Editing a minibinder against a Methanoregulaceae response regulator

The target, a two-component response regulator from Methanoregulaceae or possibly one domain of it: MSSARILIVEDDDVIASLLEWRVKKLGYEVCGKAANGPDALDLVQNEEPSLVLLDIGLPGTLDGIETARRIRKISKASVVFVTGYSQGEIIDRAKTTYPDGFILKPFGDDDLRVGIELALH

The starting design, a 68-residue helical minibinder: PSAKLDKILMEIVRLIVKIKKRGKKKITDKDVKELSKLKKEAIDEGDEDTSDELQEFISDLIEEYLLN

In silico complex, binder last:
């Protein structure tokens, strides 16, 4: 039985590498990393991930939220936001994409595992 | 696997990003000392089962983004 395939969307490549390492340590496959919305959409099409980890903190915050919205239109992949921010306005806007979850930074491996598992099942 | 370990790893990553933006030739003795301190703190915060993997990961990040 193959592990879930995770796409990471994060504009900073060093931060994306940390997320990838943590996701792999939990036993999931990382099928790609995208630094922007257009690349994320291409990888969703081509790699058919089970779940997309999407950092709300992408430059131009509307772009990250819009990216999630567009992913929903083209894929059944779960979308989980990762955020270092609990501001109501940003969270309320993100909720309009009907995400499968939020993971608040800083988080431990249990928070990440539980967040991914709940979103996938 | 703690929230404290996550914070330390994010500090390491942010410092690597900062040094990368200045250019590889501008790594200072202060940068090296700070990275070494944070790496030690991360290893100390991890458990015995993951300390070798943490050390390898942090070293690979530094090599890939600062030395390569």
């Amino acid at each position: 039985m193959s592990s879930a395939r995770i796409l990471i969307v994060e504009d900073d490549d060093v931060i994306a590498s940390l997320l990838e390492w943590r996701v792999k340590k939990l036993g999931y496959e990382v099928c790609g990393k995208a630094a922007n919305g257009p690349d994320a959409l291409d990888l969703v099409q081509n790699e058919e991930p089970s779940l997309v980890l999407l950092d709300i903190g992408l430059p131009g915050t509307l772009d990250g939220i819009e990216t999630a919205r567009r992913i929903r239109k083209i894929s059944k992949a779960s979308v989980v936001f990762v955020t270092g921010y609990s501001q109501g306005e940003i969270i309320d806007r993100a909720k309009t994409t009907y995400p499968d979850g939020f993971i608040l930074k800083p988080f431990g491996d249990d928070d990440l595992r539980v967040g991914i598992e709940l979103a996938l099942h | 696997p703690s929230a404290k370990l996550d914070k330390i790893l994010m500090e390491i990553v942010r410092l690597i990003v900062k040094i990368k933006k200045r250019g590889k030739k501008k790594i200072t003795d202060k940068d090296v000392k700070e990275l070494s301190k944070l790496k030690k703190e991360a290893i100390d915060e991890g458990d015995e089962d993951t300390s070798d993997e943490l050390q390898e990961f942090i070293s690979d990040l530094i090599e890939e983004y600062l030395l390569n």

The target site had a hydrophobic middle, formed by helical V14, I15, L18 and W21 and loop residues P106, F107 and G108. It also included polar S17, acidic D12, D13 and D109 to D111, and basic R22, K25 and K105. All structures and binding effects here, however plausible, were computed and not measured. The starting design, which could not be placed reliably on the target, began as the current lead.

The first mutant combined I16->F in binder helix 1 with E53->D in helix 3. If these edits were introduced, binding was predicted to weaken. One enlarged a hydrophobic side chain and the other shortened an acid, but neither design had dependable contacts to explain the loss.

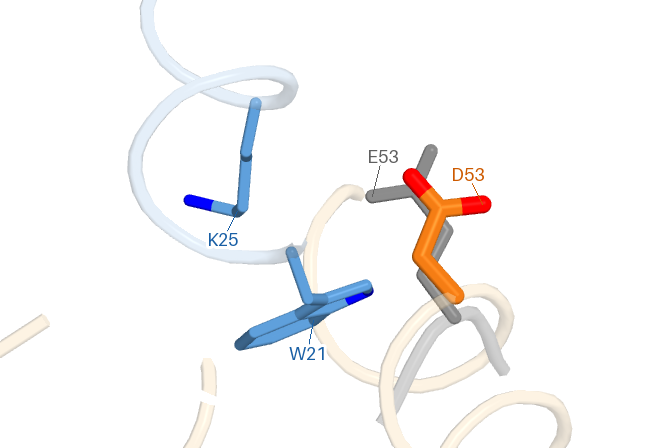
Binder E53->D with target W21 and K25, showing the old side chain in gray, the new in orange and target residues in blue. Only one of the repeated predictions is pictured each time, with dashes for its possible hydrogen bonds; the description keeps to bonds found in a majority of the models.

Predicted binding after F57->T, in helix 3, was reduced. An aromatic ring gave way to a small, beta-branched side chain that generally suits helices less well. With no settled pose, its effect at the interface was unknown.

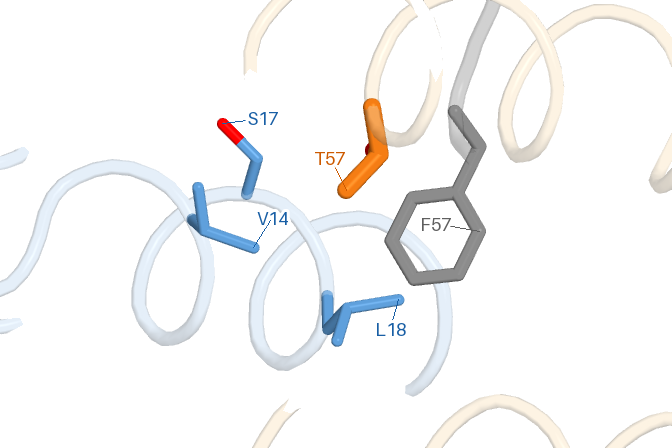
Binder F57->T with target V14, S17 and L18, the old binder superimposed on the new pose.

Summed up in a word, the prediction for K7->R, V13->A and K20->E, all in helix 1, was worse. These edits kept one positive charge, reversed another and trimmed a hydrophobic side chain. The binder's placement stayed uncertain, and no single edit could be blamed.

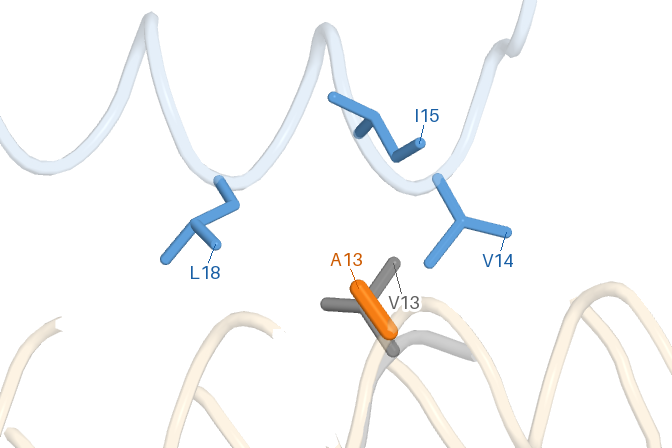
Binder V13->A with target V14, I15 and L18.

The short version for D6->N with K20->E, both in helix 1, was weaker expected binding. Glutamate at binder position 20 had now appeared in two losing mutants, though never alone and never with contacts reliable enough to interpret.

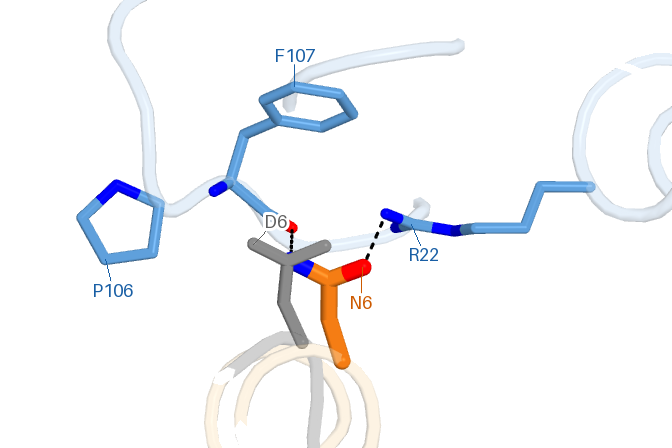
Binder D6->N with target R22, P106 and F107.

The helix 1 pair K7->A and M10->F seemed to hurt modelled binding. Removing a charge and adding a ring made the helix more hydrophobic, yet the binder still found no definite position on the target.

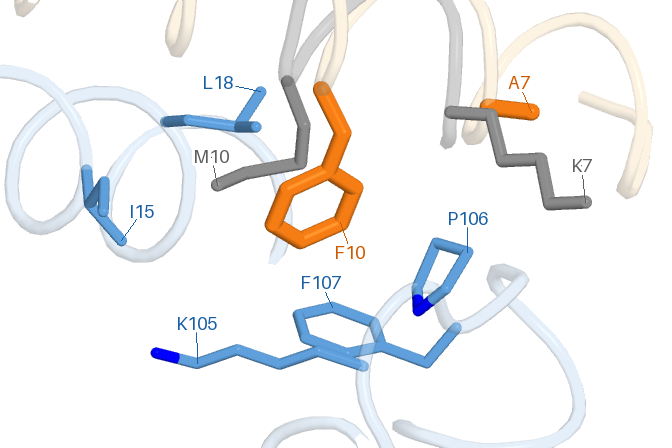
Binder M10->F and K7->A with target I15, L18, K105, P106 and F107.

If D6->A in helix 1 and E53->R in helix 3 were introduced, binding was expected to weaken. Both shifted the binder's charge toward positive, but the pose was too doubtful to show whether that mattered.

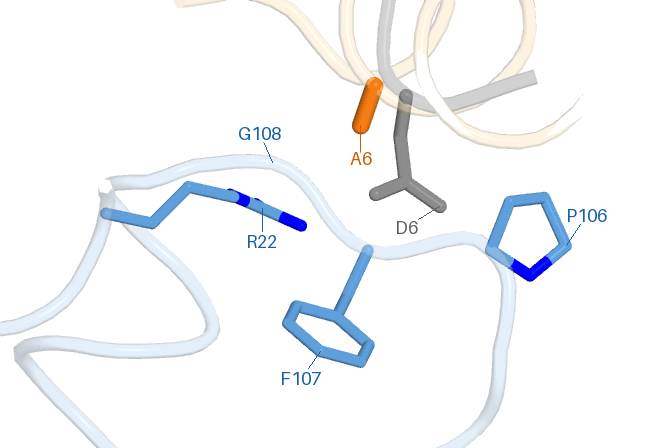
Binder D6->A with target R22, P106, F107 and G108.

Computed binding after D6->S in helix 1 and F57->P in helix 3 was reduced. Proline lacks the backbone hydrogen that a helix uses for hydrogen bonding, so it may have disturbed helix 3. There were no trustworthy contacts to compare.

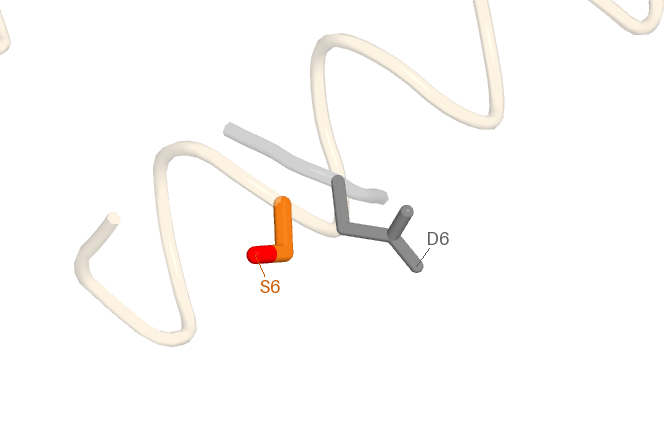
Binder D6->S, with the old binder overlaid on the new pose and no target residue near enough to draw.

In a word, the forecast for I16->N in helix 1 with L61->H in helix 3 was worse. Both made hydrophobic positions more polar, possibly at a cost to packing, although the placement remained unresolved. The starting design was still the current lead.

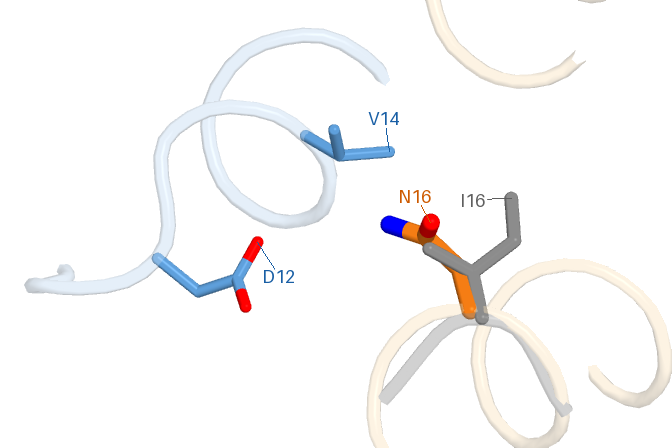
Binder I16->N with target D12 and V14, the old binder superimposed on the new pose.

The short version for V17->S in helix 1 with E53->D in helix 3 was far better predicted binding. A well-defined pose appeared, in which binder S17 hydrogen-bonded to target D12 and rested against target V14, while binder D53 formed a salt bridge with target K25. Serine offers an acid the hydroxyl partner that valine lacks, which may have helped seat the helix. E53->D had earlier lost alongside I16->F, so it was no guarantee of improvement, and neither edit was tested alone. This mutant became the current lead.

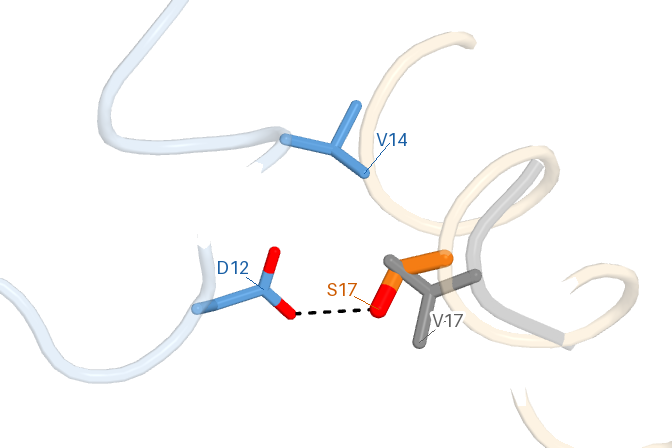
Binder V17->S with target D12 and V14.

The R14->S edit in helix 1 seemed to hurt predicted binding. The arginine had only grazed target I15 and K105, and serine made no lasting contact, while binder D6 gained packing against target P106. These small shifts explained little, though serine's weaker preference for helices may have contributed. The edit was dropped.

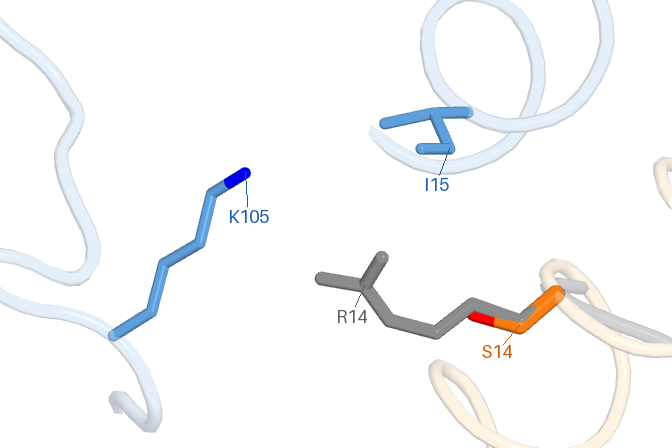
Binder R14->S with target I15 and K105.

If V13->M in helix 1 and L54->I in helix 3 were introduced, binding was predicted to weaken greatly. In the current lead, binder V13 nestled among target V14, I15 and L18, and binder L54 lay against target W21. The mutant lost its defined pose and was discarded. Both replacements were hydrophobic, so the trouble was probably shape: methionine's length, isoleucine's branching, or both.

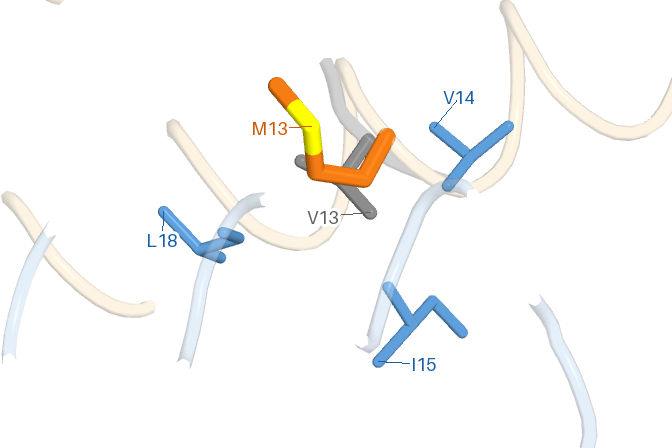
Binder V13->M with target V14, I15 and L18.

Modelled binding after P1->S at the N-terminus and M10->F in helix 1 was improved. Binder P1 had leaned on target D109, whereas S1 hydrogen-bonded to target R22. Binder M10 had touched target I15, K105, P106 and F107, and F10 kept all but the last. A flat ring may suit that proline-containing surface, but M10->F had lost when paired with K7->A in the starting design, so the credit belonged to the pair in this background. Both edits joined the current lead.

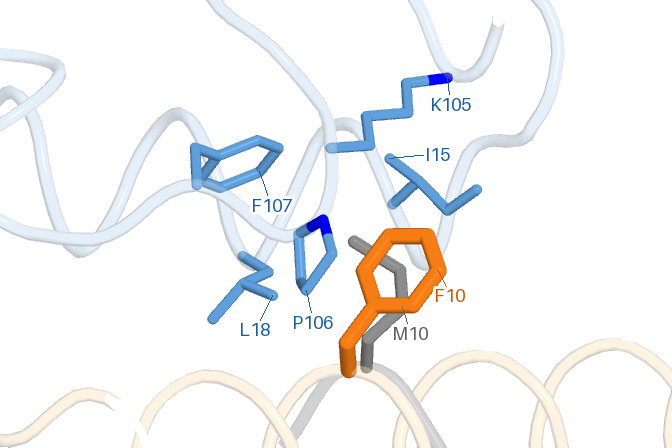
Binder M10->F with target I15, L18, K105, P106 and F107.

In a word, the prediction for L9->I and V13->I in helix 1, with T50->S in a loop, was neutral. Binder position 9 still met target L18, position 13 still met target V14, I15 and L18, and position 50 stayed off the interface. Elsewhere, binder S1 lost its bond to target R22, binder F10 lost target I15, and binder D6 approached the like-charged target D111. The hydrophobic patch apparently tolerated these conservative swaps, but they were not carried forward.

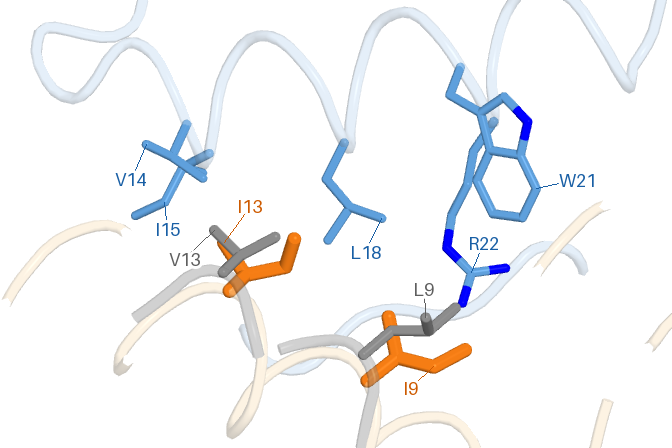
Binder V13->I and L9->I with target V14, I15, L18, W21 and R22.

The short version for L9->W in helix 1 with Y65->M in helix 3 was far worse expected binding. Binder L9 had sat against target L18. Binder Y65 had covered target D13 and V14 while hydrogen-bonding to the D13 backbone and target S17. The mutant could no longer be placed reliably and was set aside. Tryptophan may have been too bulky, or methionine a poor substitute for a ring.

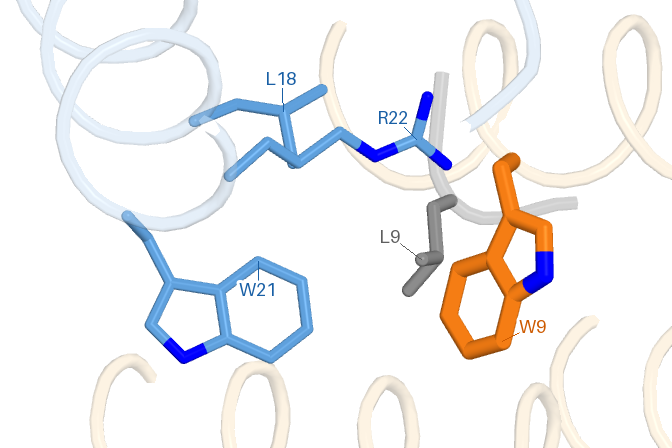
Binder L9->W with target L18, W21 and R22.

The loop edit G46->S seemed to help computed binding. Neither residue held a contact with the target, and the only new neighbor, target D111 beside binder D6, should have been repulsive. The contacts therefore did not explain the gain, though serine might have made the loop less flexible. The edit entered the current lead.

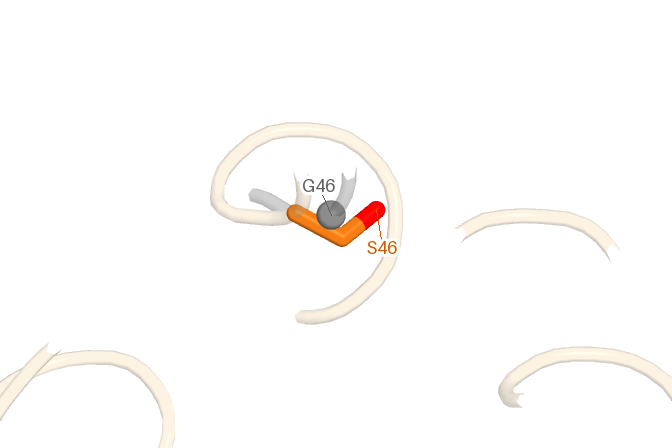
Binder G46->S, with no target residue near enough to draw.

If R14->L in helix 1 was introduced with Q55->D and E64->K in helix 3, binding was predicted to improve. Binder L14 only brushed target I15, as the arginine had, and position 55 remained out of contact. Binder K64 made a faint new contact with target S17, and binder L9 regained its packing against target L18. Lysine may have suited the acidic end of the site better than glutamate, but no edit was isolated. All three were kept.

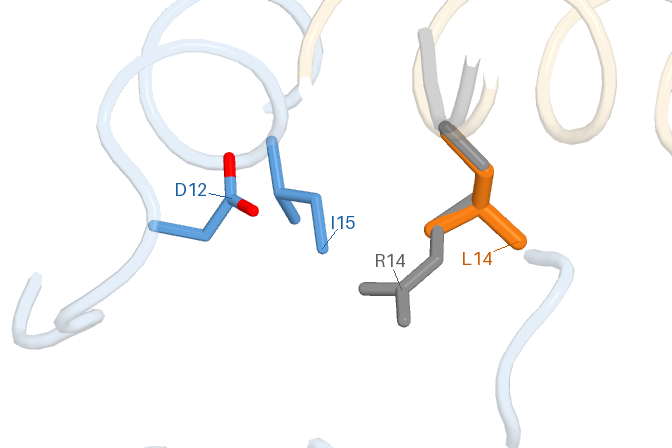
Binder R14->L with target D12 and I15.

Predicted binding after T50->E in a loop and Y65->F in helix 3 was about the same. Binder T50 had made no stable contact, while E50 came near another acid, target D109. Binder F65 lost the tyrosine's hydrogen bonds but lay against target D13, V14 and S17. This suggested that the ring mattered more than its hydroxyl, although the second edit clouded the comparison. The current lead stood.

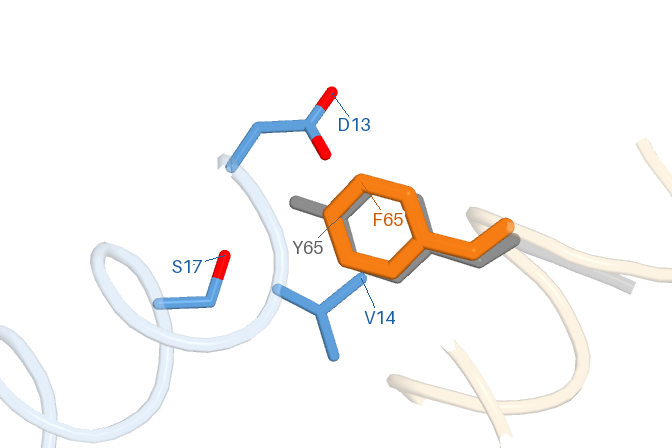
Binder Y65->F with target D13, V14 and S17.

The best design overall carried P1->S, M10->F, R14->L, V17->S, G46->S, E53->D, Q55->D and E64->K. It had a confidently modelled interface and far better predicted binding than the start.

Its sequence: SSAKLDKILFEIVLLISKIKKRGKKKITDKDVKELSKLKKEAIDESDEDTSDDLDEFISDLIEKYLLN

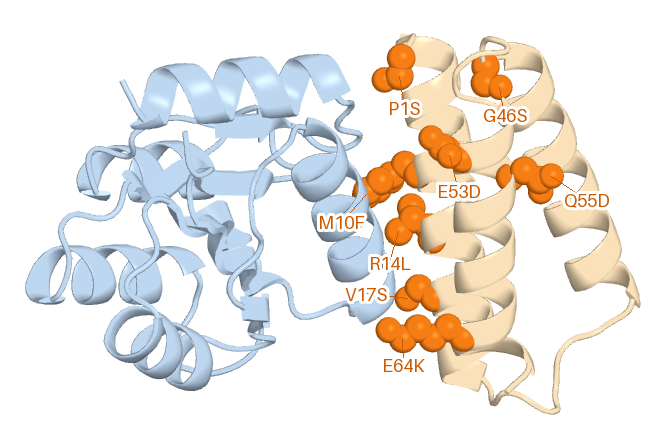
The final complex, with the target in pale blue, the binder in pale orange and side chains that differ from the start as orange spheres.

The predictions favored a binder that covered the target's hydrophobic middle with two helices. From helix 1, binder L9, V13 and I16 together met target V14, I15 and L18, while binder F10 met target I15 and K105 to F107. From helix 3, binder L54 lay on target W21, binder F57 on target S17, L18 and W21, and binder Y65 on target D13 and V14. Modest aliphatic side chains appeared to suit binder positions 9 and 13, and aromatic rings positions 10, 57 and 65.

Around that center, the favored design supplied polar partners. Binder S17 hydrogen-bonded to target D12, and binder K20 and K21 formed salt bridges with target D13 and D12, respectively. Binder D53 paired with target K25, and binder D6 with target R22 despite the nearby target D111.

The predictions argued most strongly against the mutants that put tryptophan at binder position 9 or methionine at 13, although their companion edits, Y65->M and L54->I, were equally suspect. They also disfavored serine at 14 and, in the uncertainly placed starting design, mutants that removed the acid at 6, the positive charge at 20 or the ring at 57. The preferred surface was a closely fitted hydrophobic center bordered by hydrogen-bond donors and complementary charges.